Mutating a nanobody against a DUF1934 domain-containing protein

The target is a DUF1934 domain-containing protein: MERTGVGGYYRAHYTEVAQGMEGSHTLIEVDLSDPHTPKMLMTRRGAVESEQSFILGTSTKGYYQVVSGNLAFDIETRRLRAKTDSRSLWIELEATFTFSQVEKIPFTAQIELTW

The starting nanobody, numbered sequentially along its chain: QVQLVESGGGLVQAGGSLRLSCAASGNIGIIGYMGWYRQTPGSQRELVATIRIYSGRFAGNTNYVDSVKGRFTISGDNAKNTVYLQMSSLKPEDTAVYYCNLLPLRPGPGGPYNYWGQGTQVTVSS

This is the structural model for those sequences.
């Protein structure tokens, strides 16, 4: 895992080993340089292609591109908080994913990156 | 956890028919895809047919590889969490191991995640 954490910008890169995602590379970028507008971008490449952008208080776009089909969606981020110490970055994320006109999927995650 | 159990494979003459079934145990998710892939030795697993999952149920949105359009039909039974592949007008080139697949789409860092069955052999003789 590669991490860059200067000026409130953090970057983590890792290779997925979970079943169904083997050989995919995940990049997580967290930008806390403007404390009023925290941002997170998650990018996957390989067996699963995707980008998901999270900007607090803003509607953004995401997609999945998989063999079964392509799926685009809107992302409404309600919470994006981060804490860091010398060896970890902890992220709290709440968002709603909206597909086409009607299907909304609420989502929460707590992400800990350690080095 | 989800387990996928395929059935219905076997040996059939060219021009014949088979119906594959895949029963899912557990939660198939709110949004995603379920369906069938096939693989021959020395090749990558290829998509055959999928049906979309919408609001926790099999929707009518289907997708097929071109080589099976008009011959294969995917359908779902929501009460049984089961998808079927009706294969008609079978050709020797349809011979493969057929795998059931479930791809529940999970937003954020933990998804998506493929579930696979163990496969069922379909052999189409000349």
């Amino acid at each position: 895992m590669e991490r860059t954490g200067v000026g409130g910008y953090y970057r983590a890169h890792y290779t997925e080993v979970a079943q169904g995602m083997e050989g995919s590379h995940t990049l997580i970028e967290v930008d806390l340089s403007d404390p009023h507008t925290p941002k997170m971008l998650m990018t996957r490449r390989g067996a699963v292609e995707s980008e998901q952008s999270f900007i607090l208080g803003t509607s953004t776009k995401g997609y999945y591109q998989v063999v079964s089909g392509n799926l685009a969606f809107d992302i409404e981020t309600r919470r994006l908080r981060a804490k860091t110490d010398s060896r970890s970055l902890w992220i709290e994320l709440e968002a709603t994913f909206t597909f086409s006109q009607v299907e909304k999927i609420p989502f929460t995650a707590q992400i800990e990156l350690t080095w | 956890q989800v387990q996928l159990v395929e059935s219905g494979g076997g040996l059939v003459q060219a021009g014949g028919s088979l119906r594959l079934s895949c029963a899912a145990s557990g939660n198939i998710g709110i949004i995603g895809y379920m369906g069938w892939y096939r693989q021959t030795p020395g090749s990558q697993r290829e998509l055959v047919a999928t049906i979309r999952i919408y609001s926790g149920r099999f929707a009518g949105n289907t997708n097929y590889v071109d080589s099976v359009k008009g011959r294969f039909t995917i359908s779902g039974d929501n009460a049984k969490n089961t998808v079927y592949l009706q294969m008609s007008s079978l050709k020797p080139e349809d011979t493969a191991v057929y795998y059931c697949n479930l791809l529940p789409l999970r937003p954020g860092p933990g998804g998506p995640y493929n579930y696979w069955g163990q496969g069922t052999q379909v052999t189409v003789s000349s």

All structures and binding changes here are computed predictions, not lab measurements.

Q: In the binder's CDR3 loop, Tyr113 touches target Ala18 and Asn114 touches target Gly20. Would you expect mutating tyrosine 113 to valine and asparagine 114 to serine to help engagement?

A: No, predicted engagement seems unaffected, so the starting design remains our template. Val113 only grazes target Ala18 and Gln19, while Ser114 forms a backbone hydrogen bond with Gln19. Small gains and losses may cancel.

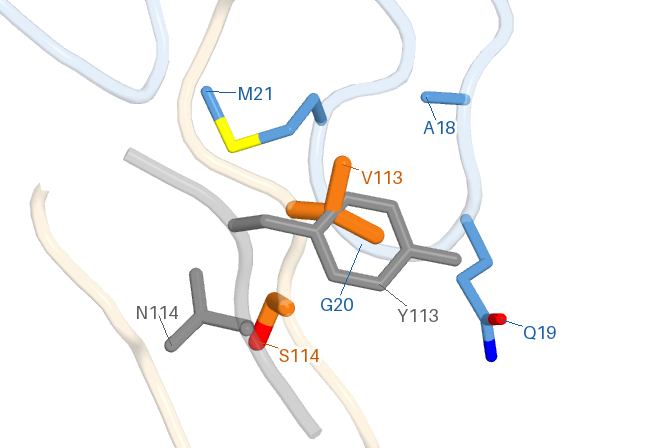
Tyrosine 113 to valine and asparagine 114 to serine, with old side chains gray, new ones orange, and target Ala18 through Met21 blue. Each close-up shows one of several predicted models, with close polar atoms joined by dashes; the text counts only contacts that most of the models share.

Q: Binder Ser55, in CDR2, hydrogen bonds to target Glu103. Is binding preserved, improved, or reduced following serine 55 to aspartate?

A: Reduced, in the prediction. The mutant cannot be placed reliably, but a likely cause is repulsion between the new aspartate and the similarly negative glutamate.

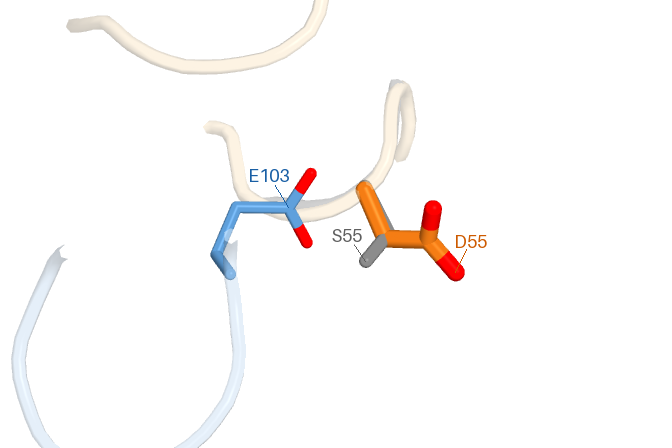
Serine 55 to aspartate, laid onto the template's pose beside target Glu103.

Q: In CDR3, Leu105 rests against target Tyr64 and Leu71, and the Arg106 backbone hydrogen bonds to that tyrosine. Is binding preserved with leucine 105 to tyrosine plus arginine 106 to tryptophan?

A: No, predicted binding falls sharply, and no dependable pose emerges. The aromatic rings may crowd the interface, though either mutation could be responsible.

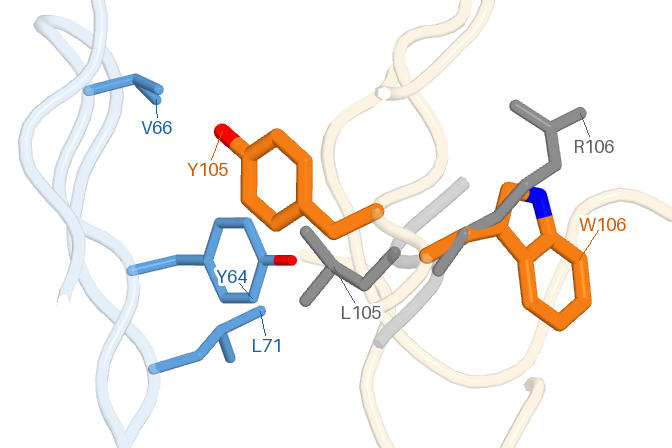
Leucine 105 to tyrosine and arginine 106 to tryptophan, near target Tyr64, Val66 and Leu71.

Q: CDR3's Leu103 touches target Val66, and its Tyr113 touches target Ala18. Would you expect leucine 103 to glutamate with tyrosine 113 to valine to help?

A: Yes, it is predicted to help, and this mutant becomes the template. Binder Glu103 lies against target Val66 and Val67 and hydrogen bonds to the Val67 backbone and Ser68. Binder Val113 meets target Gly20 and Met21. Glutamate plausibly satisfies polar groups that leucine cannot, although this pair alone cannot assign the credit.

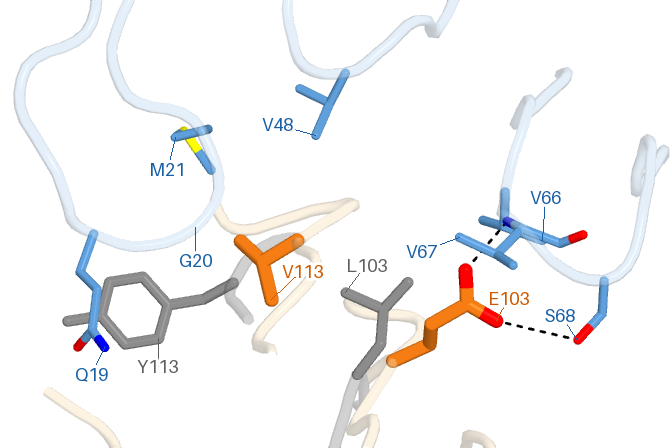
Leucine 103 to glutamate and tyrosine 113 to valine, with target Gly20, Met21 and Val66 through Ser68.

Q: Binder Val113 now sits against target Gly20 and Met21. Is binding preserved, improved, or reduced following valine 113 to histidine?

A: Preserved, as modelled, and the template keeps valine. Histidine reaches the same residues, suggesting that this position accepts quite different side chains.

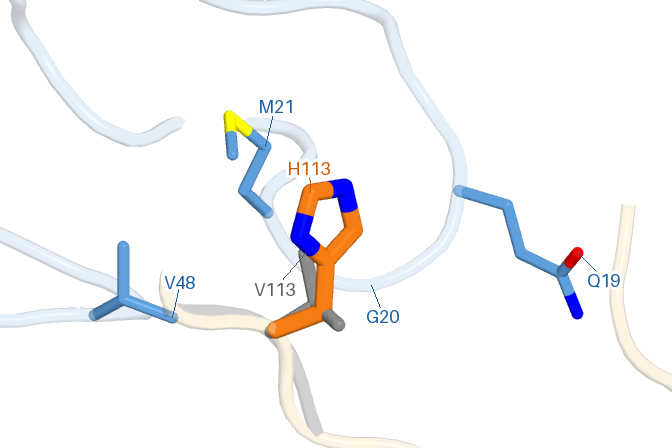
Valine 113 to histidine, near target Gln19, Gly20, Met21 and Val48.

Q: Tyr115, at the end of CDR3, contacts target Gln19 and Gly20. Is binding preserved in the tyrosine 115 to isoleucine mutant?

A: Preserved and improved, by prediction, so isoleucine joins the template. It touches only Gln19. Elsewhere, binder Leu105 trades target Tyr64 for Phe99, and binder Pro112 picks up target Val48. The local contacts do not explain the gain, though the loop may settle differently.

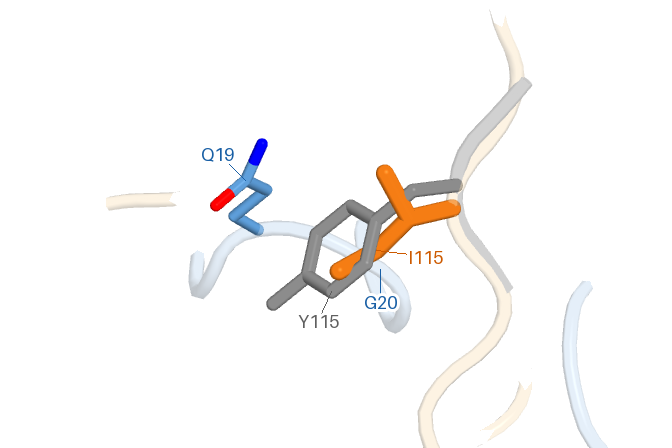
Tyrosine 115 to isoleucine, beside target Gln19 and Gly20.

Q: Binder Glu103 contacts target Val66 and Val67 and hydrogen bonds to the latter's backbone. Would you expect reverting glutamate 103 to leucine to help?

A: No, it is predicted to hinder engagement greatly. Leucine retains only the Val66 contact, and binder Arg52 loses a salt bridge to target Glu103. This mutant isolates the binder's glutamate as important, probably because its carboxylate accepts a hydrogen bond from the target backbone.

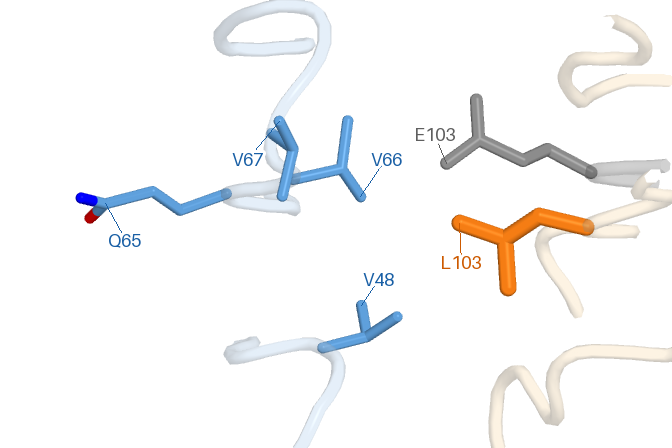
Glutamate 103 to leucine, near target Val48, Val66 and Val67.

Q: Pro109, in CDR3, nestles against target Met42, Ala109 and Ile111 while its backbone hydrogen bonds to target Arg44. Is binding preserved, improved, or reduced following proline 109 to asparagine?

A: Greatly reduced, the prediction says, with the pose left uncertain. A polar amide probably suits this greasy patch poorly, and the loop also gives up proline's rigidity.

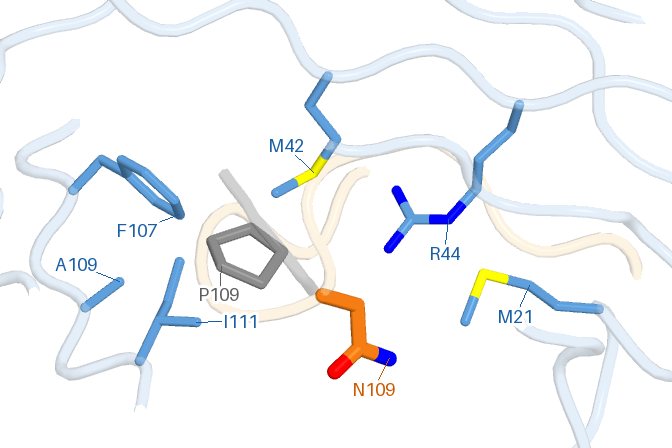
Proline 109 to asparagine, among target Met42, Arg44, Ala109 and Ile111.

Q: The backbone of binder Gly108, next door, hydrogen bonds to target Gln52. Is binding preserved in the glycine 108 to methionine mutant?

A: No, computed binding drops steeply, and the binder finds no convincing placement. Glycine fits tight spaces and allows unusual backbone angles, and this part of the loop may need either property.

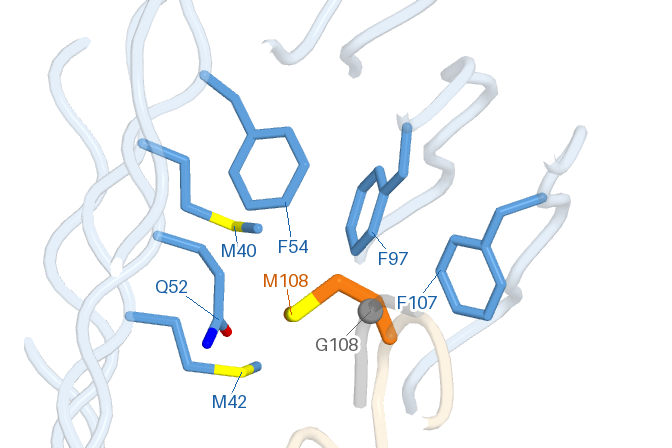
Glycine 108 to methionine, near target Met42, Gln52, Phe54 and Phe97.

Q: Binder Arg106 hydrogen bonds to target Tyr64 through its backbone. Would you expect arginine 106 to lysine to help?

A: No, modelled engagement is about the same, and arginine stays. Lysine keeps both the positive charge and the backbone bond, which likely explains why the swap matters so little.

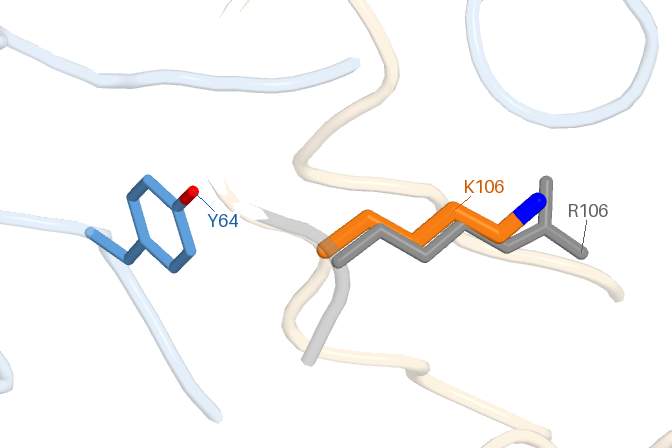
Arginine 106 to lysine, beside target Tyr64.

Q: Binder Pro109 occupies the patch formed by target Met42, Ala109 and Ile111. Is binding preserved, improved, or reduced following proline 109 to phenylalanine?

A: Predicted binding is reduced. Phenylalanine keeps proline's contacts and also reaches target Ile28, Met40 and Phe107, so contacts alone do not explain the loss. Since asparagine fares worse still, the site may favor both a nonpolar side chain and proline's constrained shape.

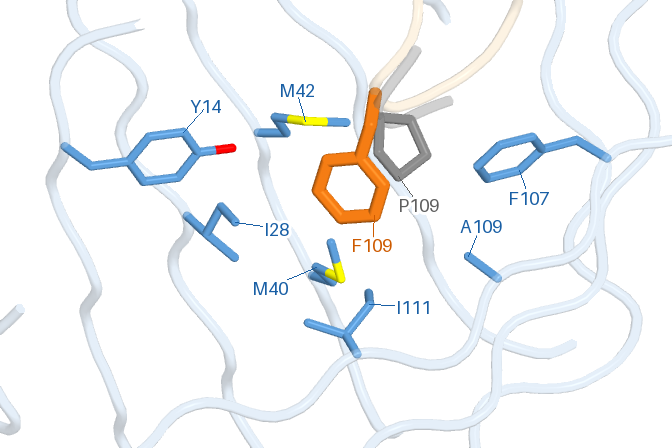
Proline 109 to phenylalanine, among target Ile28, Met40, Met42, Phe107 and Ile111.

Q: Binder Asn114 shares a backbone-to-backbone hydrogen bond with target Gly20. Is binding preserved in the asparagine 114 to serine mutant?

A: Preserved and improved, as computed, and serine enters the template. The backbone bond persists, while CDR1's Ile30, Ile31 and Tyr33 gain contacts with target Ile105, Glu103 and Ser68, respectively. A smaller side chain may let the binder seat better. The same mutation makes little difference in the first mutant, so context appears to matter.

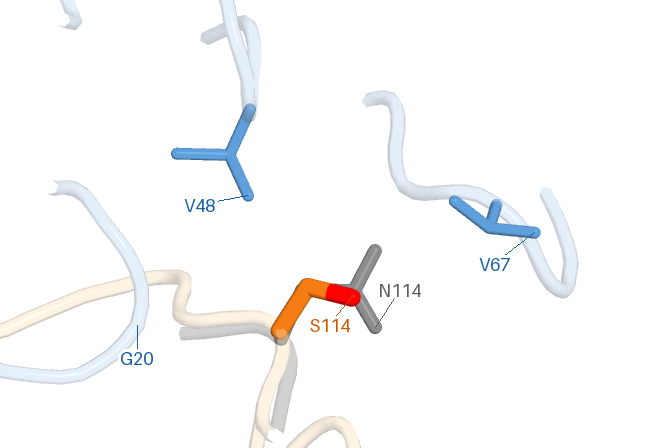
Asparagine 114 to serine, near target Gly20, Val48 and Val67.

Q: Binder Ser114 now holds that backbone bond to target Gly20. Would you expect serine 114 to proline to help?

A: No, it is expected to hinder engagement severely, and no trustworthy pose results. Proline has no backbone amide hydrogen to donate and restricts the chain's angles, either of which could break the pairing with Gly20.

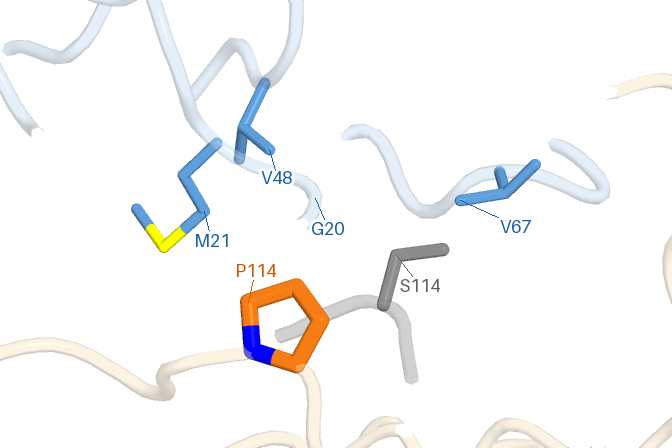
Serine 114 to proline, near target Gly20, Met21, Val48 and Val67.

Q: Asn101, at the base of CDR3, hydrogen bonds to target Ser68. Is binding preserved, improved, or reduced following asparagine 101 to tyrosine?

A: Much reduced, in the model. Tyrosine merely brushes Ser68, the binder's framework Tyr37 loses its own hydrogen bond to that serine, and binder Tyr33 parts from target Val66 and Gly69. The ring is probably too large for this compact polar network.

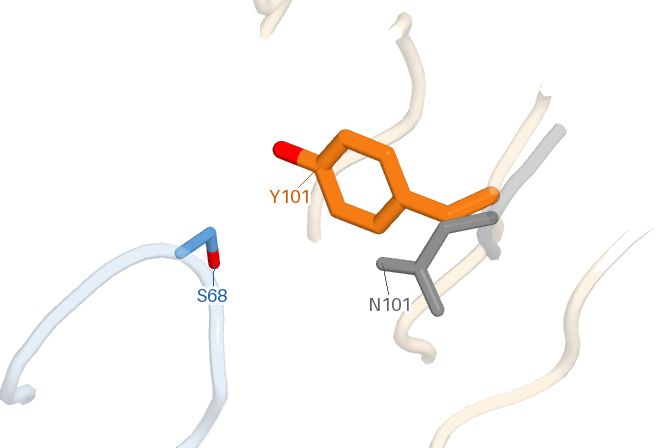
Asparagine 101 to tyrosine, beside target Ser68.

Q: Binder Ser114 pairs with target Gly20 through the main chain. Is binding preserved in the serine 114 to aspartate mutant?

A: No, predicted binding is far weaker. The backbone bond survives, but binder Tyr33 and Tyr37 lose the same contacts as in the previous mutant. Aspartate is about the size of the original asparagine, so its charge is the likelier problem, perhaps because target Val48 and Val67 make the surroundings nonpolar.

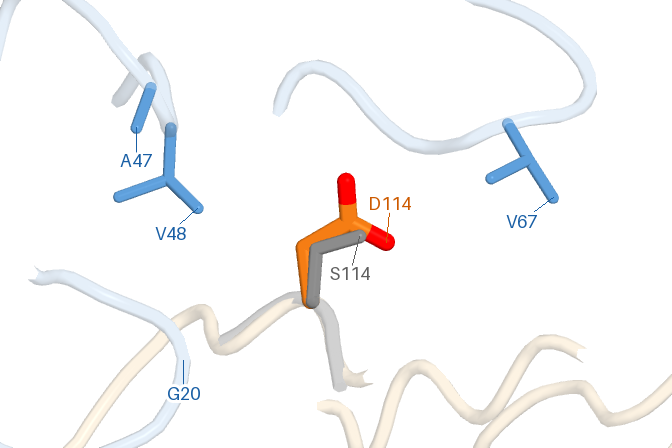
Serine 114 to aspartate, near target Gly20, Ala47, Val48 and Val67.

Q: Ile31, in CDR1, leans on target Phe99, Glu103 and Ile105. Would you expect isoleucine 31 to tyrosine to help?

A: No, modelled engagement suffers badly, leaving no reliable structure to inspect. The longer, hydroxyl-tipped ring may not fit the largely hydrophobic surface that isoleucine covers.

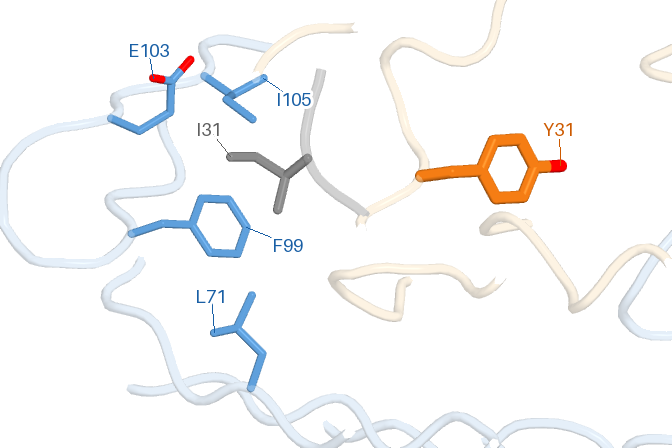
Isoleucine 31 to tyrosine, laid onto the template's pose by target Leu71, Phe99, Glu103 and Ile105.

Q: Gly111, in CDR3, makes a backbone hydrogen bond to target Arg44. Is binding preserved, improved, or reduced following glycine 111 to leucine?

A: Strongly reduced, by prediction, and the binder's position becomes unclear. As at binder Gly108, an added side chain probably collides with the target or distorts the loop.

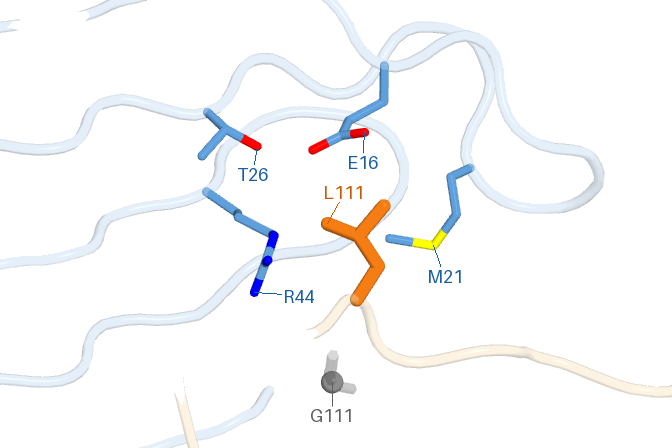
Glycine 111 to leucine, near target Glu16, Met21, Thr26 and Arg44.

Q: Binder Leu105 touches target Tyr64, Val66 and Leu71, and binder Ser114 bonds to the target Gly20 backbone. Is binding preserved with leucine 105 to tyrosine plus serine 114 to alanine?

A: No, computed binding falls a long way, without a credible pose. Both mutants carrying Tyr105 fare poorly, which hints at crowding there, but neither tests that mutation alone.

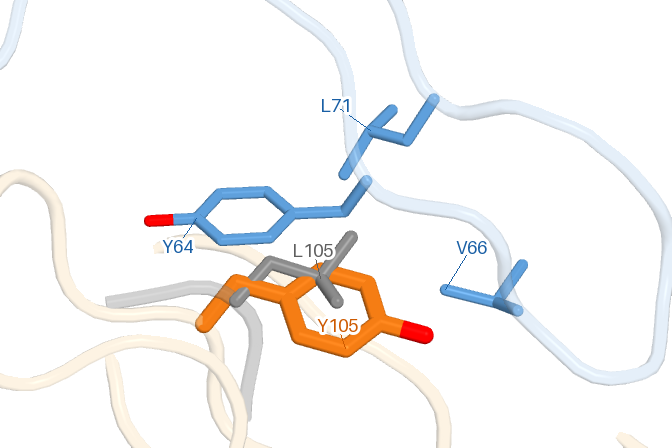
Leucine 105 to tyrosine, beside target Tyr64, Val66 and Leu71.

The best design carries leucine 103 to glutamate, tyrosine 113 to valine, asparagine 114 to serine and tyrosine 115 to isoleucine. It is predicted to bind far better than the starting nanobody, with a confidently modelled interface.

Its sequence is: QVQLVESGGGLVQAGGSLRLSCAASGNIGIIGYMGWYRQTPGSQRELVATIRIYSGRFAGNTNYVDSVKGRFTISGDNAKNTVYLQMSSLKPEDTAVYYCNLEPLRPGPGGPVSIWGQGTQVTVSS

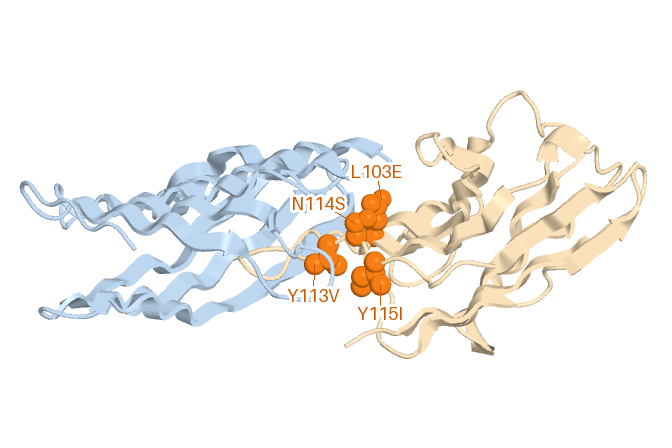
The final complex, with the target pale blue, the binder pale orange and the mutated side chains as orange spheres.

The predictions favor a binder whose CDR3 lays compact nonpolar side chains on the target's strands: Leu105 against target Tyr64, Val66 and Leu71, Pro107 against target Phe97 and Phe107, and Pro109 against target Met42, Ala109 and Ile111. Binder Gly108 and Gly111, whose backbones bond to target Gln52 and Arg44, are best left as glycine. Around target Val67 and Ser68, the preference is for hydrogen bonding partners, supplied by binder Glu103, Asn101 and Tyr37. Beside target Gln19 and Gly20, the favored binder residues are a small, neutral serine at 114 and isoleucine at 115, while CDR1's Ile31 covers target Phe99 and Ile105.

Binder positions 106 and 113 allow some variation. The predictions argue against negative charge at binder positions 55 and 114, proline at 114, leucine at 103, replacing Pro109, and aromatic bulk at 31, 101 and possibly 105.